# Minibinder design against glycine cleavage system protein H

The target is glycine cleavage system protein H from Niastella.

Target sequence: MSKSKFVKRDLYYTNDHEWIDYQGSVAYVGICEFKLKGIKQVHQMLFPEMLGVMKKGEVIATIHYEDYKISIHMPVDGKIVSINEALLPEGNNLLLTQPENNGWVALIVPSQPYERKGLLQPEQYRIFTKRKF

Starting binder: EEKYNFKLYFDDDLVVLMLTINSKKDFAPSEYDKDKLSVTVLRNPDGSQTLIAVGPYDKKAKTKEEAIKELLKEFEEKLGVKFPDEVLKKLLQ

Structure prediction before any mutation:
Amino acid sequence: MSKSKFVKRDLYYTNDHEWIDYQGSVAYVGICEFKLKGIKQVHQMLFPEMLGVMKKGEVIATIHYEDYKISIHMPVDGKIVSINEALLPEGNNLLLTQPENNGWVALIVPSQPYERKGLLQPEQYRIFTKRKF
Amino acid sequence: EEKYNFKLYFDDDLVVLMLTINSKKDFAPSEYDKDKLSVTVLRNPDGSQTLIAVGPYDKKAKTKEEAIKELLKEFEEKLGVKFPDEVLKKLLQ
Repeated sequence: MSKSKFVKRDLYYTNDHEWIDYQGSVAYVGICEFKLKGIKQVHQMLFPEMLGVMKKGEVIATIHYEDYKISIHMPVDGKIVSINEALLPEGNNLLLTQPENNGWVALIVPSQPYERKGLLQPEQYRIFTKRKF
Repeated sequence: EEKYNFKLYFDDDLVVLMLTINSKKDFAPSEYDKDKLSVTVLRNPDGSQTLIAVGPYDKKAKTKEEAIKELLKEFEEKLGVKFPDEVLKKLLQ
């Protein structure tokens, strides 16, 4: 299949619908489509003024749409070393159209390589989202 | 005239240098070792590759310039090129 349209990902998930894709010494972090349901347009992505050291559970980005916001949290302890600048232009649709692939939010260096404690594997996450009541 | 798309993250104990390139050669990552400089290769949707060099940094042991030079040398070896001196100067701004 076309390599130019997909990046191969091996996703692990938080209970707050963040995902992480470990890629050697770094990892991509993003937000699952499930958390974005019903959003028609993102008005703005905001990042903390100072990137760098983050603990699991800290807010690393905020999605602003209409008068609402959704927070994205750090999935594991680490350092944010880059953000996805493709999400910054006003009116882009990348987050909503490809949230679990090219719509990644941050690139991090985890404090522990391949940390998986407290993360859900894909089948566990699928079961988790289907059991929501 | 060559254009190199670099990004740098730097703090008291970590240096990360990222280079996005278009190349027909598929680069292989170095084997990960937390105690050594490592290079990760990320594939982008447009077919480009981003090379990421991650190394430990101790500001008591070396300068920012020395740390960045080590990462640039790793990329030079992997790519088979020599970067112009202006690359280092721009990264130090």

All structures and effects on binding here are a model's predictions, not measurements.

## The binder's sheet and nearby loops

The first candidate, Thr40→Glu + Leu42→Phe + Val54→Asp, is far less likely to bind than the starting design, by the model. Originally, these binder positions rest against target Gln23, Tyr28 and Ser25. The mutant has no reliable placement; two new acids and a bulky ring may be hard to fit there.

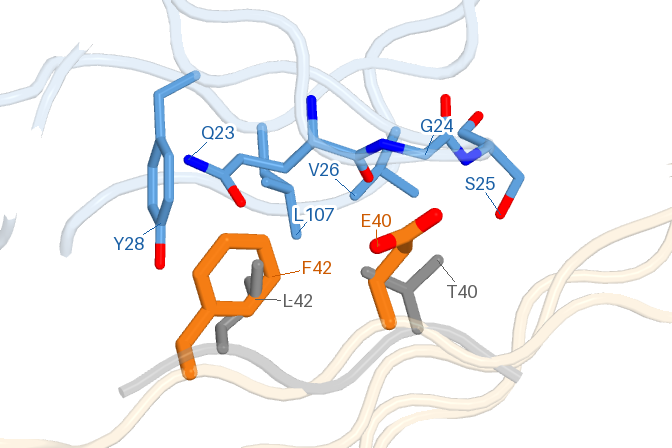
Leu42→Phe and Thr40→Glu overlaid on the earlier pose, with old side chains gray, new ones orange and target residues, including Gln23 and Tyr28, blue. In every panel, a dashed line is a polar contact in that particular model; some don't hold up in repeat predictions, and the text doesn't count them.

Tyr9→Ser + Val16→Tyr + Met18→Thr also lowers the modelled chance of binding. Binder position 9 trades packing against target Gly52 and Val81 for a hydrogen bond to Lys79. The new Tyr16 covers target Lys79, Val81 and Val109, and binder Thr18 hydrogen-bonds to that Val81's backbone. However, the binder shifts and its Lys7 and Asp11 lose their salt bridges, which may outweigh the gains.

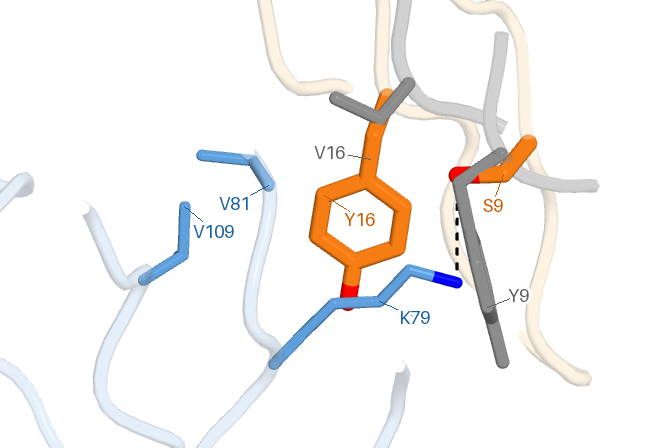
Tyr9→Ser and Val16→Tyr near target Lys79, Val81 and Val109, with the old binder overlaid on the new pose.

With Pro29→Asp + Tyr32→Trp + Ile52→Val + Val81→Ile, the model finds binding more likely, and this becomes the current lead. Binder Trp32 keeps the contact with target Ser25, while binder positions 29 and 81 have no lasting partner. The smaller Val52 eases away from target Val26, and binder Leu42 now reaches target Leu107. That hydrophobic contact may help, but no single mutation can be credited.

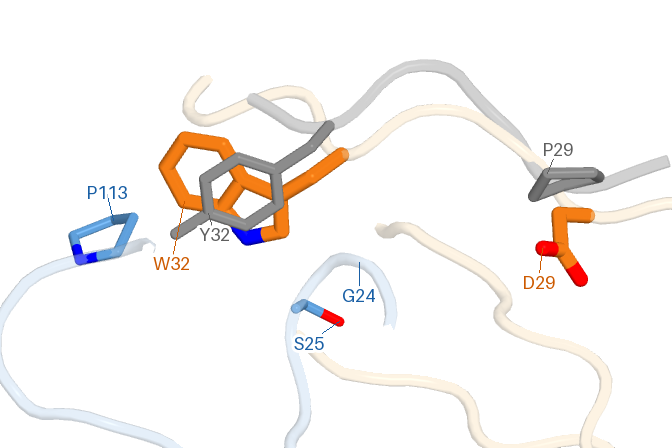
Tyr32→Trp and Pro29→Asp, shown with target Gly24, Ser25 and Pro113.

Tyr9→Arg + Val16→Asn + Ser38→Thr is predicted to be much less likely to bind than the current lead. In the lead, Tyr9 and Val16 lie against target Val81, and binder Ser38 hydrogen-bonds to target Ser25. The model cannot place the mutant with confidence; polar replacements plausibly make poor partners for a valine.

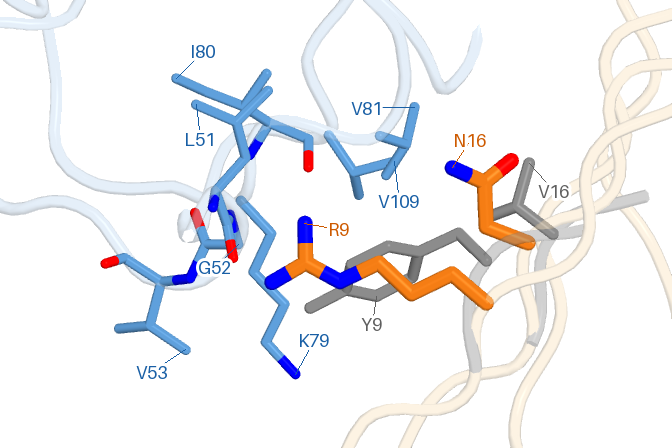
Tyr9→Arg and Val16→Asn on the earlier pose, beside target Gly52, Lys79 and Val81.

Modelled binding becomes far less likely with Met18→Ile + Leu42→Phe + Pro45→Ile. The lead's Met18 meets target Ser82, its Pro45 meets target Asn102, and its Leu42 sits among target Gln23, Tyr28 and Leu107. No dependable complex emerges although all three replacements are nonpolar, suggesting that shape matters too.

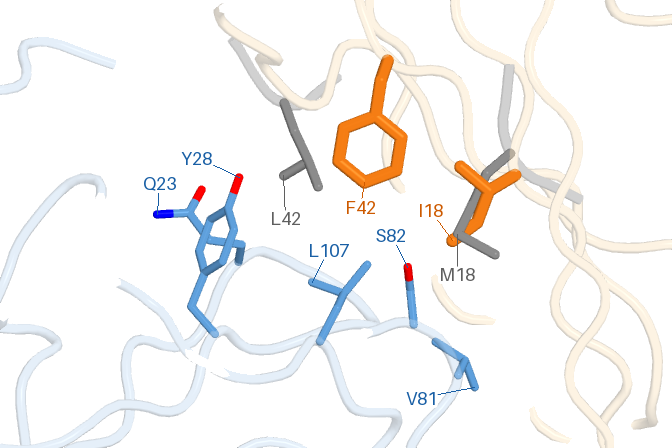
Leu42→Phe and Met18→Ile on the earlier pose, with target Tyr28, Ser82 and Leu107.

## The turn facing target Lys79

Asp11→Glu + Asp13→Ser + Leu14→Arg + Trp32→Thr is far less likely to bind, by the model. Both salt bridges to target Lys79 disappear, even though binder Glu11 keeps its charge, so reach may count. Binder Arg14 adds a hydrogen bond to the backbone of target Pro110, but the shifted binder loses contacts with target Ser25, Gly52, Ser82 and Glu85.

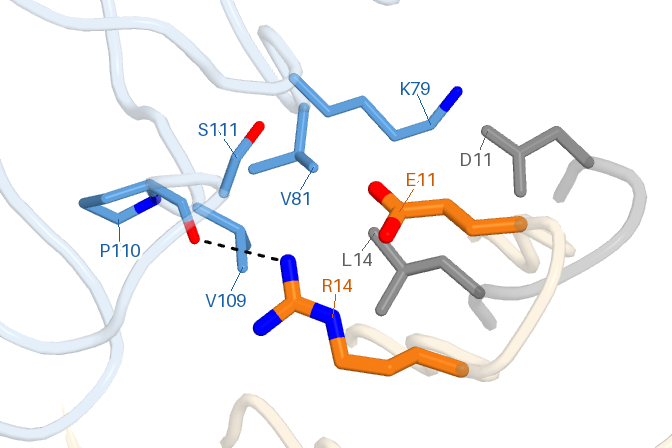
Leu14→Arg and Asp11→Glu beside target Lys79, Val109 and Pro110.

For Lys7→Arg + Asp11→His + Val52→Ala, the predicted chance of binding falls sharply. The lead pairs its Lys7 with target Glu85 and its Asp11 with target Lys79, while its Val52 makes only glancing contact. The mutant's position is uncertain, but removing an acid beside the target lysine is a plausible cost.

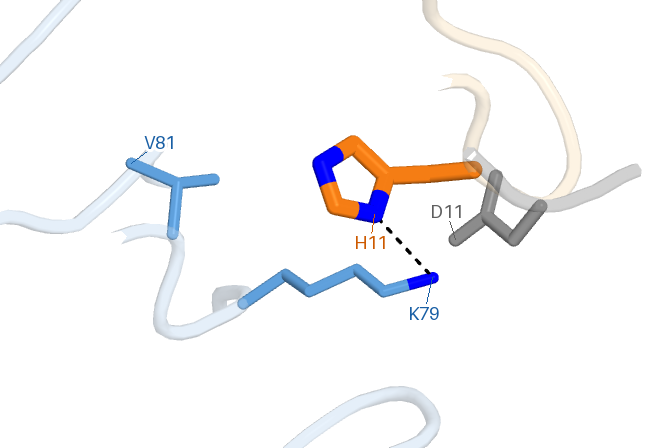
Asp11→His with target Lys79 and Val81.

The model rates Asp13→Asn + Leu14→Ile + Trp32→Tyr + Leu42→Lys less likely to bind. Neutral Asn13 gives up a salt bridge to target Lys79, although binder Ile14 now leans on that lysine. Binder Lys42 lies along target Tyr28 and Trp104, leaving Gln23 and Leu107. As the binder moves, its Val52 packs more closely but its Ser38 loses a hydrogen bond. The added packing apparently does not make up the losses.

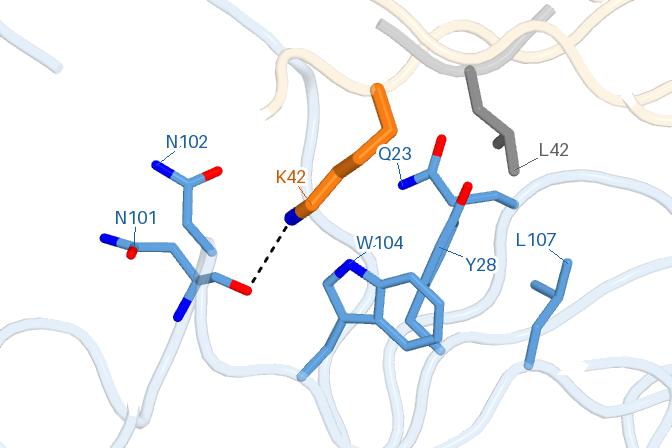
Leu42→Lys among target Gln23, Tyr28, Trp104 and Leu107.

## Behind the contact face and along its edges

Phe10→Ile + Asn22→Tyr + Leu71→Ala is more likely to bind, by the model, and is carried forward as the current lead. None of these binder positions holds a steady target contact before or after, so contacts do not explain the gain. An effect on the binder's own fold is possible.

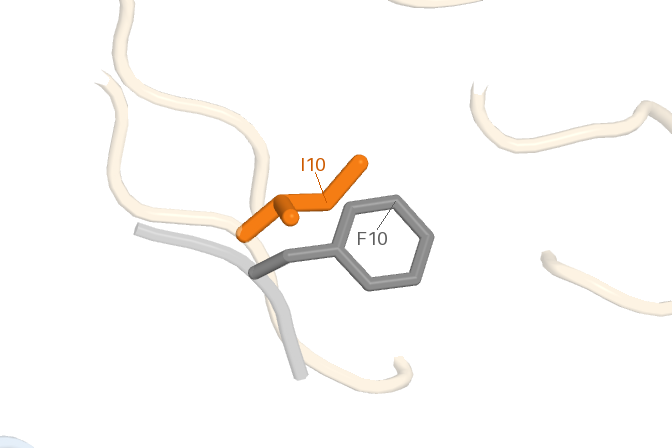
Phe10→Ile, with no target residue near enough to draw.

Asp11→Val + Leu14→Gln + Asp29→Gly + Val41→Ala makes predicted binding much less likely. Of these binder positions, only 11 and 14 engage the target in the lead, at Lys79 and Val109 respectively. The mutant has no trustworthy placement, perhaps because it sacrifices a charge pair and a hydrophobic partner together.

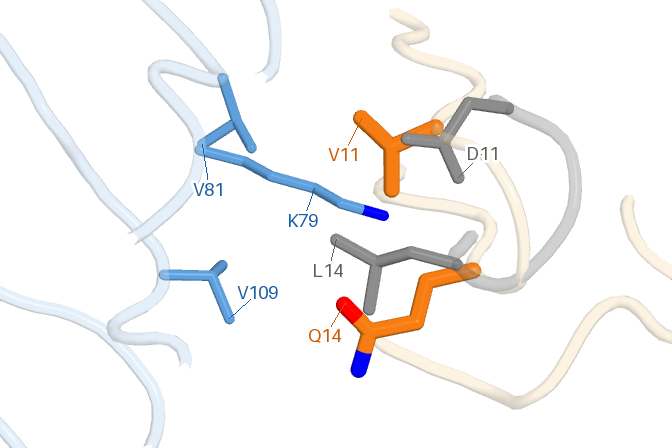
Asp11→Val and Leu14→Gln on the earlier pose, near target Lys79, Val81 and Val109.

With Glu31→Pro + Leu79→Lys + Phe83→Ile, the model judges binding less likely. Neither the old nor the new side chains consistently touch the target, leaving the drop unexplained by contacts. Replacing a leucine in the binder's first helix with a charged residue might disturb its internal packing.

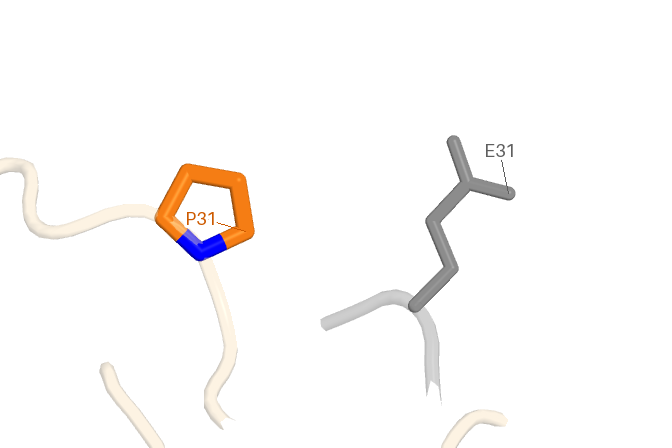
Glu31→Pro, with the old binder overlaid on the new pose and no target residue close enough to show.

Leu14→Ile + Ala28→Ser + Arg43→Leu + Pro45→Leu comes out far less likely to bind in the model. The lead's Leu14 and Pro45 rest on target Val109 and Asn102, and its Arg43 brushes target Val7 and Tyr28. The new contacts cannot be read reliably; losing proline's rigidity may alter the binder loop.

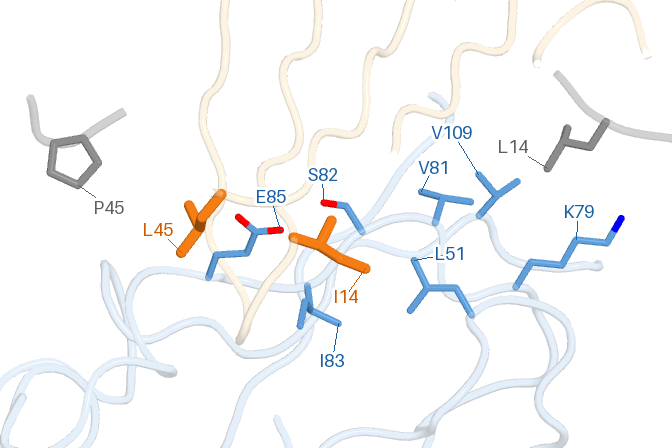
Pro45→Leu and Leu14→Ile on the earlier pose, with target residues including Lys79, Val81 and Val109.

## The strands facing target Ser82, Tyr28 and Gln23

The computed likelihood of binding drops steeply for Lys7→Glu + Met18→Phe + Asp29→Arg + Leu42→Phe. No convincing arrangement is found. Judging from the lead, binder Glu7 could repel target Glu85, and the two rings could crowd the contacts at target Ser82 and Tyr28.

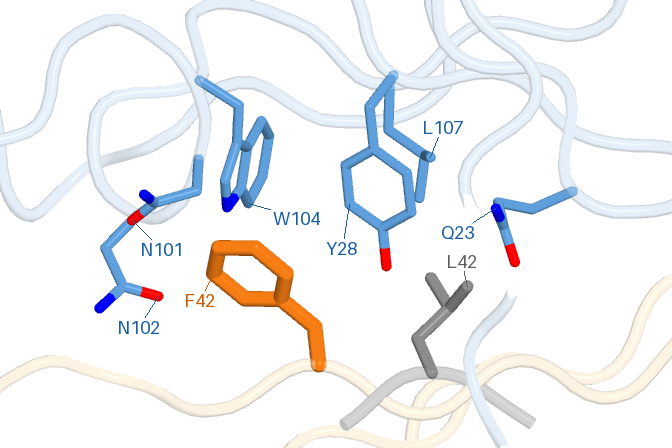
Leu42→Phe with target Gln23, Tyr28, Trp104 and Leu107.

Asp11→Ala + Leu14→Gln + Met18→Phe + Asp26→Glu is likewise far less likely to bind, by the model. Binder Ala11 lets go of target Lys79, and binder Gln14 hydrogen-bonds to that lysine instead of covering target Val109. The new Phe18 meets target Val81 and Leu107, while binder Tyr9 and Val16 lose target Gly52 and Val81 respectively. A neutral hydrogen bond may be a poor substitute for the salt bridge.

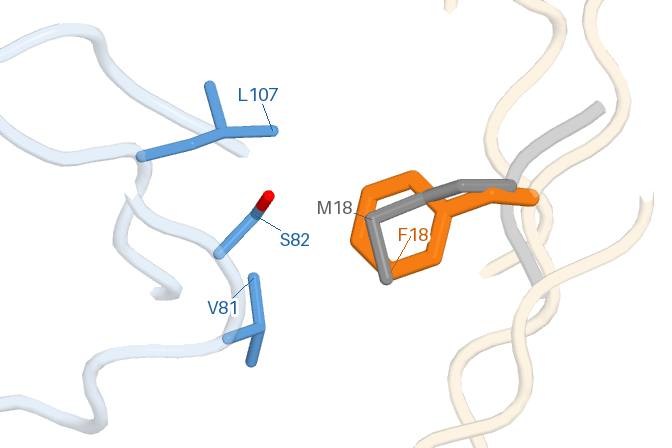
Met18→Phe beside target Val81, Ser82 and Leu107.

The model gives Ala28→Leu + Val39→Thr + Leu42→Asn + Arg43→Phe a much lower chance of binding. Binder Asn42 hydrogen-bonds to target Tyr28 but leaves Gln23 and Leu107, and binder Phe43 settles against target Lys5, Phe6 and Val7. The binder shifts, moving its Pro45 from target Asn102 to Ala86 and Leu94. These new contacts seem to come at the expense of the original fit.

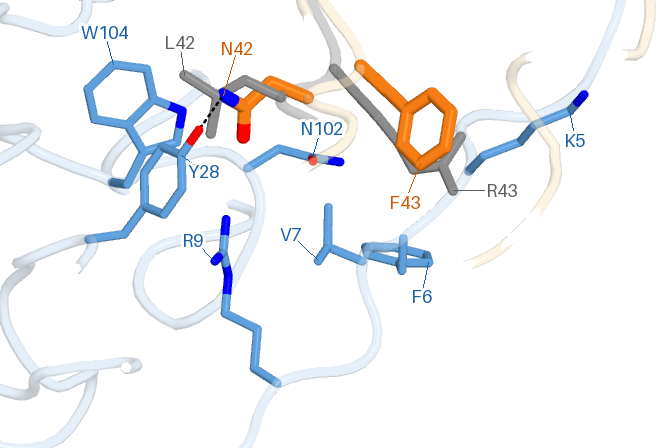
Leu42→Asn and Arg43→Phe near target Phe6, Tyr28 and Trp104, with the old binder overlaid on the new pose.

Asp26→Glu + Ala28→Glu + Thr40→Ala + Glu86→Ser is about as likely to bind as the current lead, by the model, and is not kept. Binder Thr40 packs against target Gln23 and hydrogen-bonds to its backbone, whereas alanine only grazes it. The other three positions make no stable contact, so this hydrogen bond appears dispensable here.

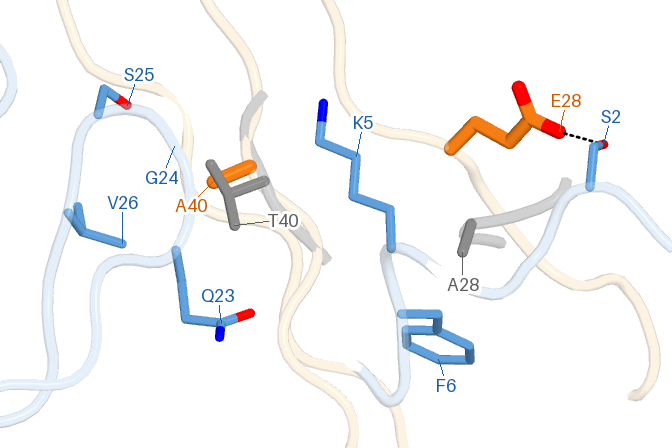
Thr40→Ala and Ala28→Glu, with target residues including Gln23, Ser25 and Val26.

## The whole interface

The best design carries Pro29→Asp + Tyr32→Trp + Ile52→Val + Val81→Ile together with Phe10→Ile + Asn22→Tyr + Leu71→Ala. By the model, it is far more likely to bind than the start, and its interface is confidently predicted.

Final binder: EEKYNFKLYIDDDLVVLMLTIYSKKDFADSEWDKDKLSVTVLRNPDGSQTLVAVGPYDKKAKTKEEAIKEALKEFEEKLGIKFPDEVLKKLLQ

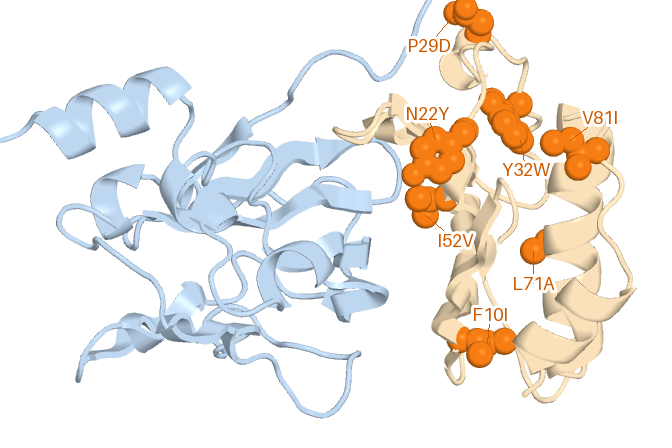
The final complex, with the target pale blue, the binder pale orange and side chains that differ from the start as orange spheres.

The predictions favor keeping the main contact residues and varying their surroundings, although distant mutations can also hurt. Every candidate combines mutations, so preferences at single positions are inferences.

For charge, they favor binder Asp11 and Asp13 around target Lys79, and binder Lys7 opposite target Glu85. For packing, they favor an aromatic Tyr9 and aliphatic Leu14 and Val16 on the binder, covering target Leu51, Gly52, Val81 and Val109, with flexible binder Met18 at target Ser82. Further across the sheet, a medium-sized aliphatic Leu42 suits target Gln23, Tyr28 and Leu107. Binder Pro45 meets target Asn102, and the binder's small Ser38 and Val54 meet target Ser25. Binder position 40 appears to accept threonine or alanine.

The predictions argue against removing the binder's paired acids, lengthening its Asp11, reversing its charge at 7, making 14 or 16 polar, replacing its Tyr9 or Pro45, and putting phenylalanine at 18 or 42 or a polar side chain at 42.